# Minibinder interface with FK506-binding protein 2

The target is FK506-binding protein 2 from *Yarrowia lipolytica*.

Target sequence: TEEKLAKLQIGILKKISPEECTQKARKGDTVSVHYTGKLEDGTVFDSSVERGQPIQFPLGTGRVIPGWDQGILGMCVGEKRKLTIPPHLAYGKQGAGRVIPPDSTLIFTTELVSIDNDGDRDEL

Starting binder: DVERRVEAFVRLLRERGLDDEFYRRAARRVFEWYDRGELSRREMLNMLYQVYEGRVPPFYISR

Folding the sequences together gives this model.
């Protein structure tokens, strides 16, 4: 039994120095993220990278699986993280798209491409 | 109104061989979020594009 996957695991694949990191992703920010998702056996089930089109969503608001909302918080633009996400923070018992079985641990490589709040925001 | 938009979008998915309950639920969720003001139009379109491409985006639709 592999018990170490009871919680989200975050690995830093590309660190952004404090001097270069002028903005970090916060709850409510619209972020653009490139990703490659794999099952534990190495099967790639999805990737945004090959089409050059990141996914865009409001972070920390329940639009993406909880492992993403938790794992992307605090990323600097340009940072890359490896997210190892247990099923209860992903798709759980339902699985997804017939590609992700029930109770699957998912492995994502993520890159924060941009924080897209600069022209609009409901800052206060 | 959401159901009408979902049905129109699902017709596009059928043409791509993606008429699957998962994709239908994903599209419905995205339209609902937009109608409630929880997504910008840009975010909605980006998410719908991911569904149209037959991807398994990390959308939270397990409810």
């Amino acid at each position: 039994t592999e018990e170490k996957l009871a919680k989200l695991q975050i690995g830093i694949l590309k660190k952004i120095s404090p001097e270069e990191c002028t903005q970090k992703a916060r709850k409510g920010d619209t972020v653009s993220v490139h990703y490659t998702g794999k099952l534990e056996d190495g099967t790639v089930f999805d990737s945004s990278v090959e089409r050059g089109q990141p996914i865009q969503f409001p972070l920390g608001t329940g639009r993406v699986i909880p492992g993403w909302d938790q794992g992307i918080l605090g990323m600097c633009v340009g940072e890359k993280r490896k997210l190892t996400i247990p099923p209860h923070l992903a798709y759980g018992k339902q699985g997804a798209g017939r590609v992700i079985p029930p109770d699957s641990t998912l492995i994502f490589t993520t890159e924060l491409v941009s924080i897209d709040n600069d022209g609009d925001r409901d800052e206060l | 109104d959401v159901e009408r938009r979902v049905e129109a979008f699902v017709r596009l998915l059928r043409e791509r061989g993606l008429d699957d309950e998962f994709y239908r639920r994903a599209a419905r969720r995205v339209f609902e979020w937009y109608d409630r003001g929880e997504l910008s139009r840009r975010e909605m379109l980006n998410m719908l594009y991911q569904v149209y491409e037959g991807r398994v985006p990390p959308f939270y639709i397990s409810r």

All structures here are predicted, and the binding outcomes are computed from them rather than measured.

## Helix 3 and the loop before it

Computed against the starting design, the first incumbent, Gln50Asp is negative for binding. Binder Gln50, in helix 3, only grazes target Tyr35, Gln53, Pro54 and Ile55. The variant has no reliable placement on the target, so contacts cannot explain the loss, although a short, charged side chain may suit this spot poorly.

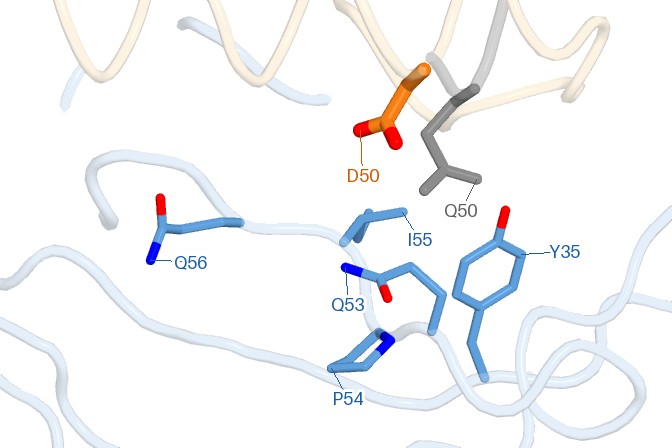
Gln50Asp, with the old side chain gray, the new one orange, and target Tyr35, Gln53, Pro54, Ile55 and Gln56 blue. Only one of the repeated predictions is pictured each time, with dashes for its possible hydrogen bonds; the text follows the consensus of the predictions, so the two can differ.

The predicted outcome of Leu39Asp is a less stable complex. Binder Leu39, in the loop before helix 3, rests against target Pro58 and Arg63, whereas the variant yields no trustworthy bound structure. The proline ring and the arginine's hydrocarbon stem probably favor a nonpolar partner, despite the nearby positive charge.

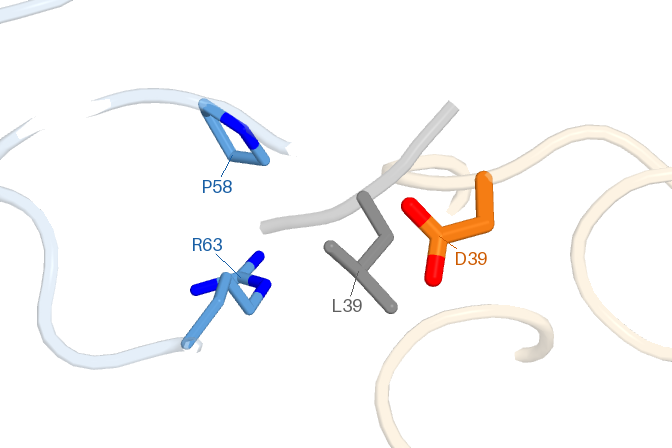
Leu39Asp beside target Pro58 and Arg63.

## The loops facing target Arg98 and Arg63

With Asp19Glu and Val56Tyr together, predicted affinity improves greatly, and this variant becomes the incumbent. Binder Asp19 has no steady contact, while Glu19 hydrogen-bonds through its backbone to target Arg98. In the binder's C-terminal loop, Tyr56 keeps valine's backbone hydrogen bond to target Asp46 and its packing against target Val99 and Ile100, and also reaches target Phe45 and Ala96. The larger ring plausibly fills this nonpolar patch better, but neither mutation is tested alone here.

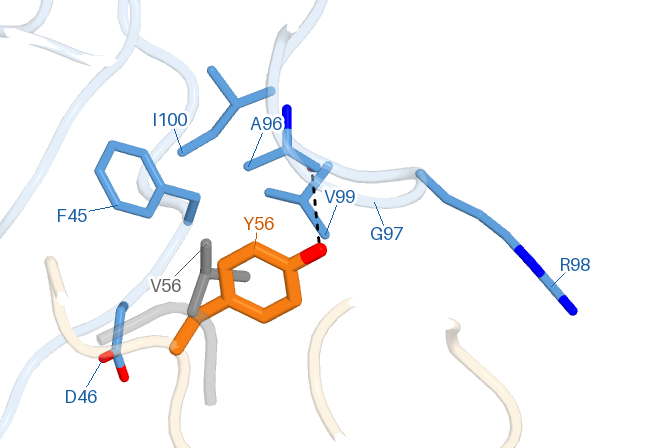
Val56Tyr among target Phe45, Asp46 and Ala96 to Ile100.

If Ser62Gly is introduced, modelled binding probably weakens, so the serine stays. Binder Ser62, near the C-terminus, has no steady contact, and Gly62 only brushes target Gln94. Contacts shift elsewhere, including the loss of a hydrogen bond from binder Asn46 to the backbone of target Pro54, but no clear cause emerges.

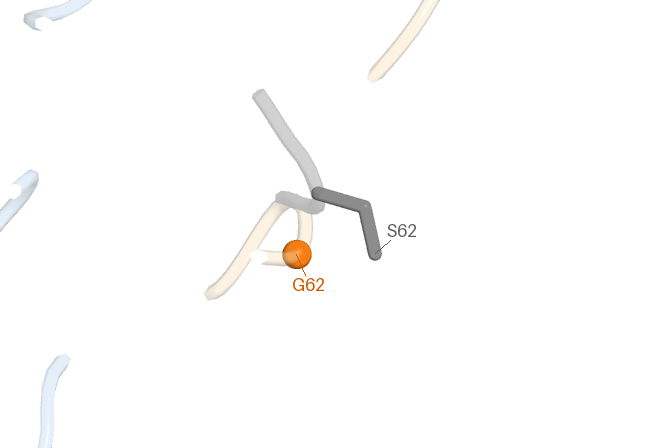
Ser62Gly, with no target residue close enough to draw.

Computed against the incumbent, Glu38Leu is strongly negative for binding. Binder Glu38, in the loop before helix 3, lies against target Arg63 and forms a salt bridge with it. Leucine cannot pair with that charge, which may be why the variant cannot be placed on the target with confidence.

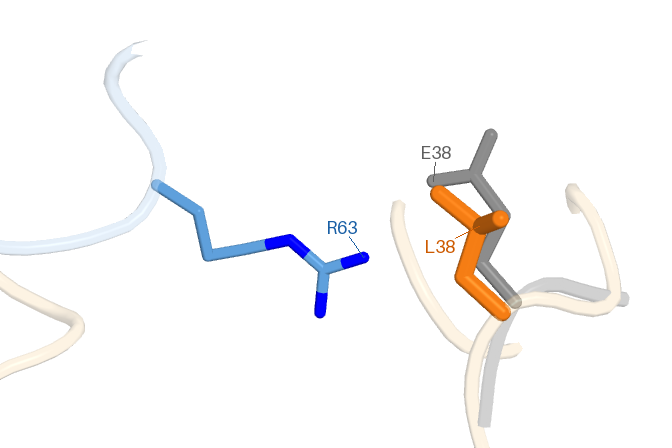
Glu38Leu near target Arg63, with the old binder laid onto the new pose.

## The helices and the C-terminal loop

Val51Leu stabilizes the predicted complex and is carried forward. Neither side chain at this helix 3 position touches the target steadily. Binder Asp20 gains packing against target Arg98, while binder Glu38 and Tyr56 lose some of theirs. The benefit may be indirect, perhaps through packing within the binder or leucine's greater preference for helices.

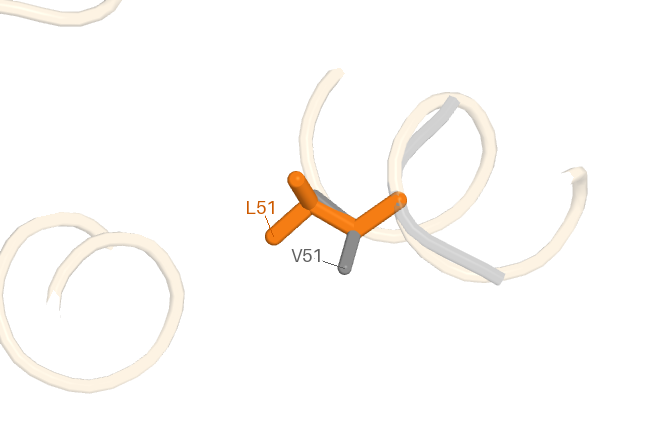
Val51Leu, with no target residue near enough to show.

With Tyr56Ile, predicted affinity is probably diminished, and the tyrosine stays. Binder Ile56 keeps the backbone hydrogen bond to target Asp46 and touches target Phe45, Asp46 and Val99. It lacks tyrosine's contact with target Ile100 and its hydrogen bond to the backbone of target Ala96, suggesting that reach and a polar tip matter here.

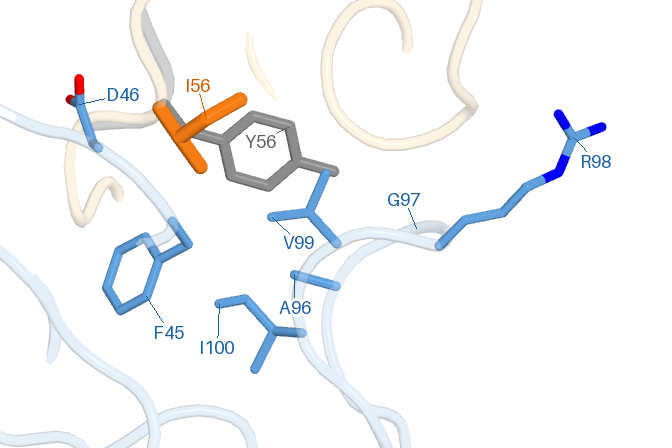
Tyr56Ile among target Phe45, Asp46 and Ala96 to Ile100.

If Glu19Asp and Tyr60Pro are introduced together, binding is expected to stay about the same, and the incumbent stands. Either acid at binder position 19 makes the backbone hydrogen bond to target Arg98. Binder Tyr60, in the C-terminal loop, covers target Gly62, Val64, Ile65 and Pro66 and pairs its backbone with that of target Arg63. Proline, which has no amide hydrogen, loses that bond and touches only target Arg63 and Val64. The ring's broad contact therefore seems dispensable.

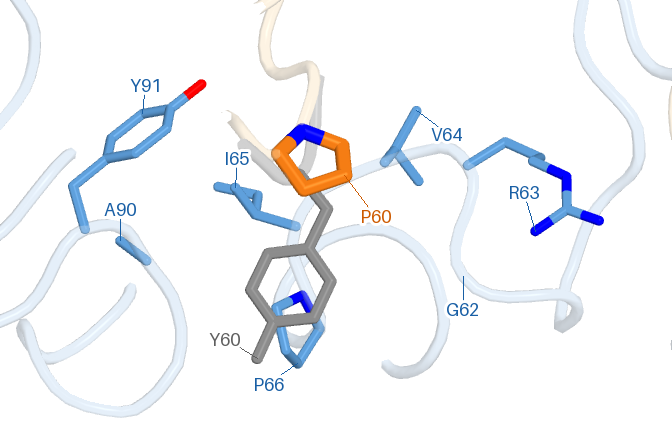
Tyr60Pro beside target Gly62 to Pro66, Ala90 and Tyr91.

Computed against the incumbent that now carries Leu51, Ser62Gly is flat for binding and is not kept. Binder Ser62 here skims target Ala90, Tyr91 and Gln94, while glycine has no steady contact. These light touches appear to contribute little.

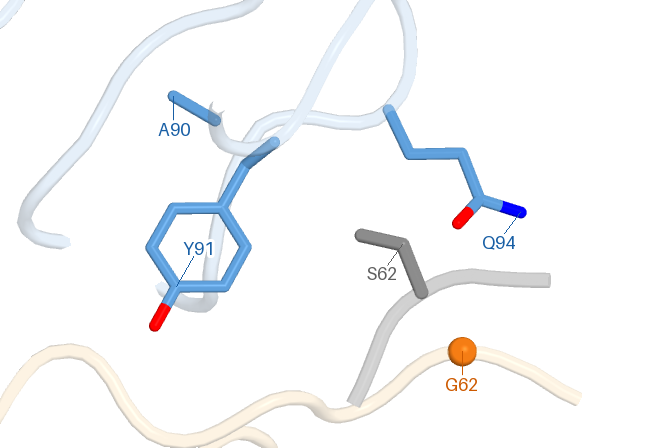
Ser62Gly near target Ala90, Tyr91 and Gln94.

Glu32Arg leaves the predicted stability of the complex about unchanged and is not adopted. Neither residue at this helix 2 position has a steady target contact, which may explain why reversing the charge is tolerated. New contacts from binder residues 40 to 42 to target Asp120 and Asp122 accompany losses elsewhere.

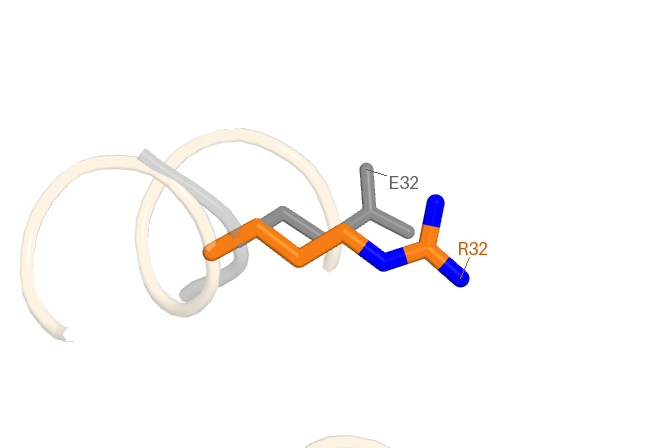
Glu32Arg, with no target residue within drawing range.

## The stretch from target Gly62 to Pro66

With Tyr60Glu, predicted affinity improves, and the variant becomes the incumbent. Binder Glu60 keeps the backbone pairing with target Arg63 and the contact with target Val64, but gives up target Gly62, Ile65 and Pro66. Meanwhile, binder Glu38 regains packing against target Arg63, as does binder Tyr56 against target Ala96. Removing the ring may let other parts of the interface settle better.

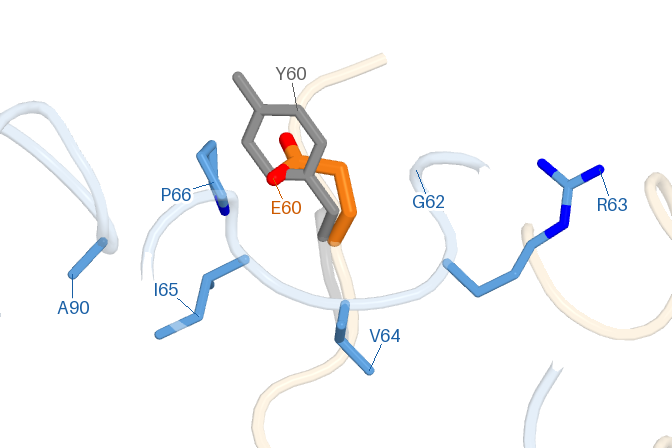
Tyr60Glu beside target Gly62 to Pro66 and Ala90.

If Glu60Leu is introduced, modelled binding stays about the same, so the glutamate remains. Binder Leu60 holds the same backbone bond to target Arg63 and touches target Gly62 as well as Val64. Since a neutral side chain does equally well, glutamate's advantage over tyrosine is unlikely to depend on charge.

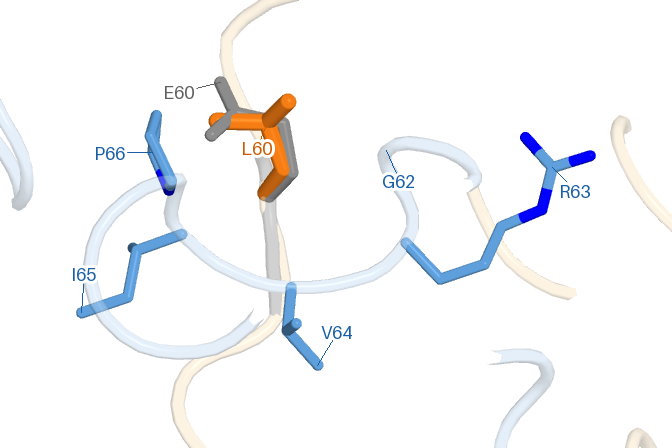
Glu60Leu beside target Gly62 to Pro66.

Computed against the incumbent, Trp33Tyr with Glu60Tyr is negative for binding. Either aromatic residue at binder position 33, in helix 2, leans on target Arg63. Binder Tyr60 recovers contact with target Ile65 and Pro66, while binder Glu38 and Asp20 lose packing against target Arg63 and Arg98, respectively. The result fits the earlier disadvantage of Tyr60, but the share due to Trp33Tyr is unknown.

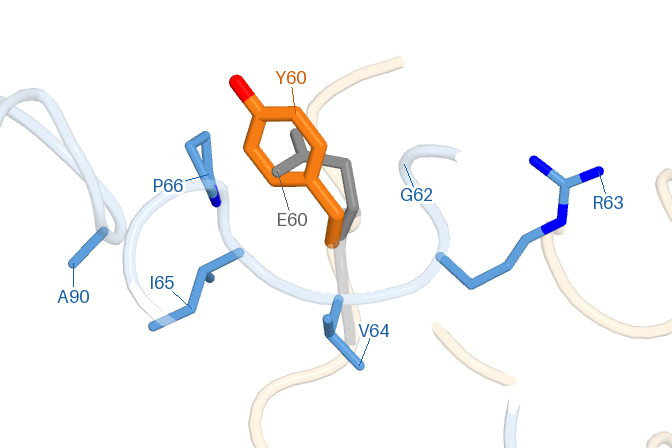
Glu60Tyr beside target Gly62 to Pro66 and Ala90.

## The surface around target Ile55

Gln50His and Pro57Asn together greatly destabilize the predicted complex. In the incumbent, binder Gln50 and Pro57 both lie against target Ile55, and Gln50 hydrogen-bonds to the backbone of target Pro54. Binder His50 adds hydrogen bonds to target Arg51 and the Gln53 backbone. Binder Asn57 trades its packing for hydrogen bonds to target Tyr35, Asp46 and Tyr91. These bonds may not repay the cost of shedding water and loosening the loop, though the two mutations' effects cannot be separated.

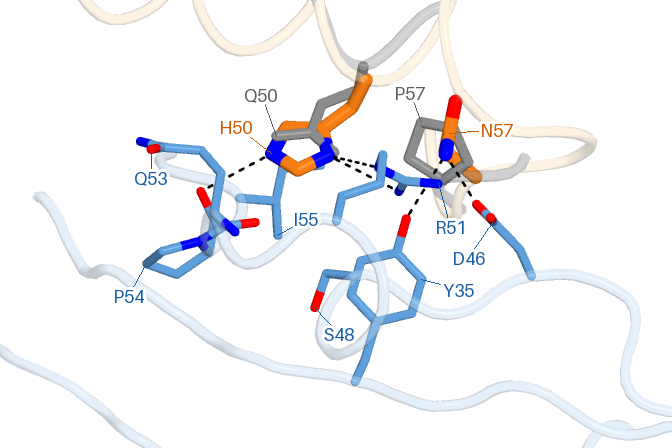
Gln50His and Pro57Asn among target Tyr35, Asp46, Ser48, Arg51 and Gln53 to Ile55.

With Pro57Lys alone, predicted affinity is greatly diminished, and the incumbent stands. Binder Lys57 still touches target Ile55 and gains a backbone hydrogen bond to target Asp46, but it brings a positive charge close to target Arg51. Repulsion may contribute, and the loss of proline's rigidity could account for both variants at this position.

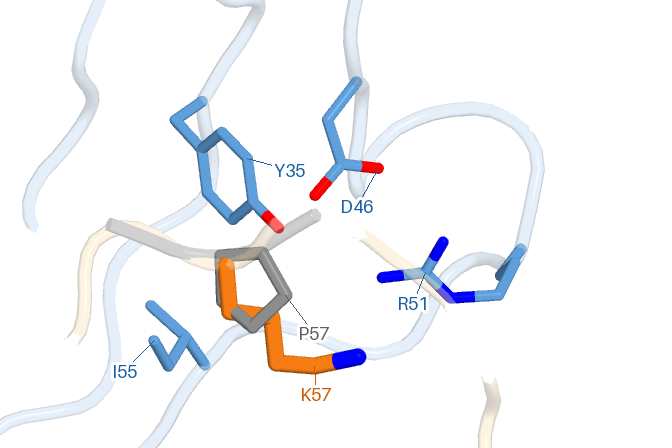
Pro57Lys among target Tyr35, Asp46, Arg51 and Ile55.

## The whole interface

The best design carries Asp19Glu, Val51Leu, Val56Tyr and Tyr60Glu, and is predicted to bind far better than the starting design.

Final binder: DVERRVEAFVRLLRERGLEDEFYRRAARRVFEWYDRGELSRREMLNMLYQLYEGRYPPFEISR

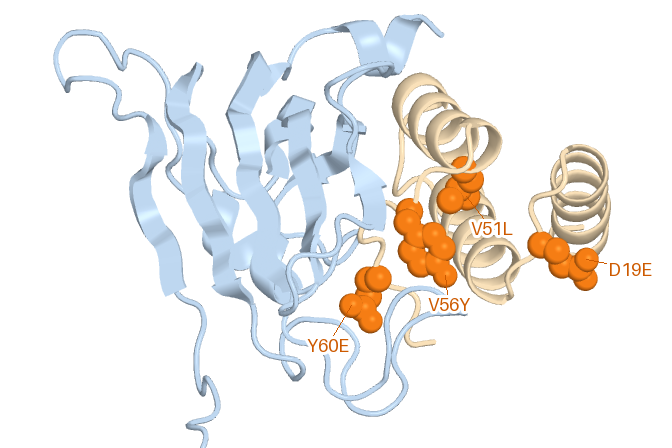
The final complex, with the target pale blue, the binder pale orange and the side chains that differ from the start as orange spheres.

The predictions favor a C-terminal binder loop fitted against the target's nonpolar surface. Binder position 56 does best with tyrosine, which reaches target Ala96, Val99 and Ile100, and position 57 with proline against target Ile55. Binder Pro58, never varied, sits against target Ile65, Trp68 and Phe108. At binder position 60, glutamate or leucine is preferred to tyrosine, and both keep the backbone pairing with target Arg63.

Elsewhere on the binder, the predictions favor an acid at position 38 for target Arg63, a nonpolar side chain at 39 for target Pro58 and Arg63, glutamine at 50 beside target Pro54 and Ile55, and leucine at 51 despite its lack of steady contact. They argue against aspartate at 39 or 50, leucine at 38 and replacing Pro57, and they give no reason to choose a mutation merely because it adds contacts.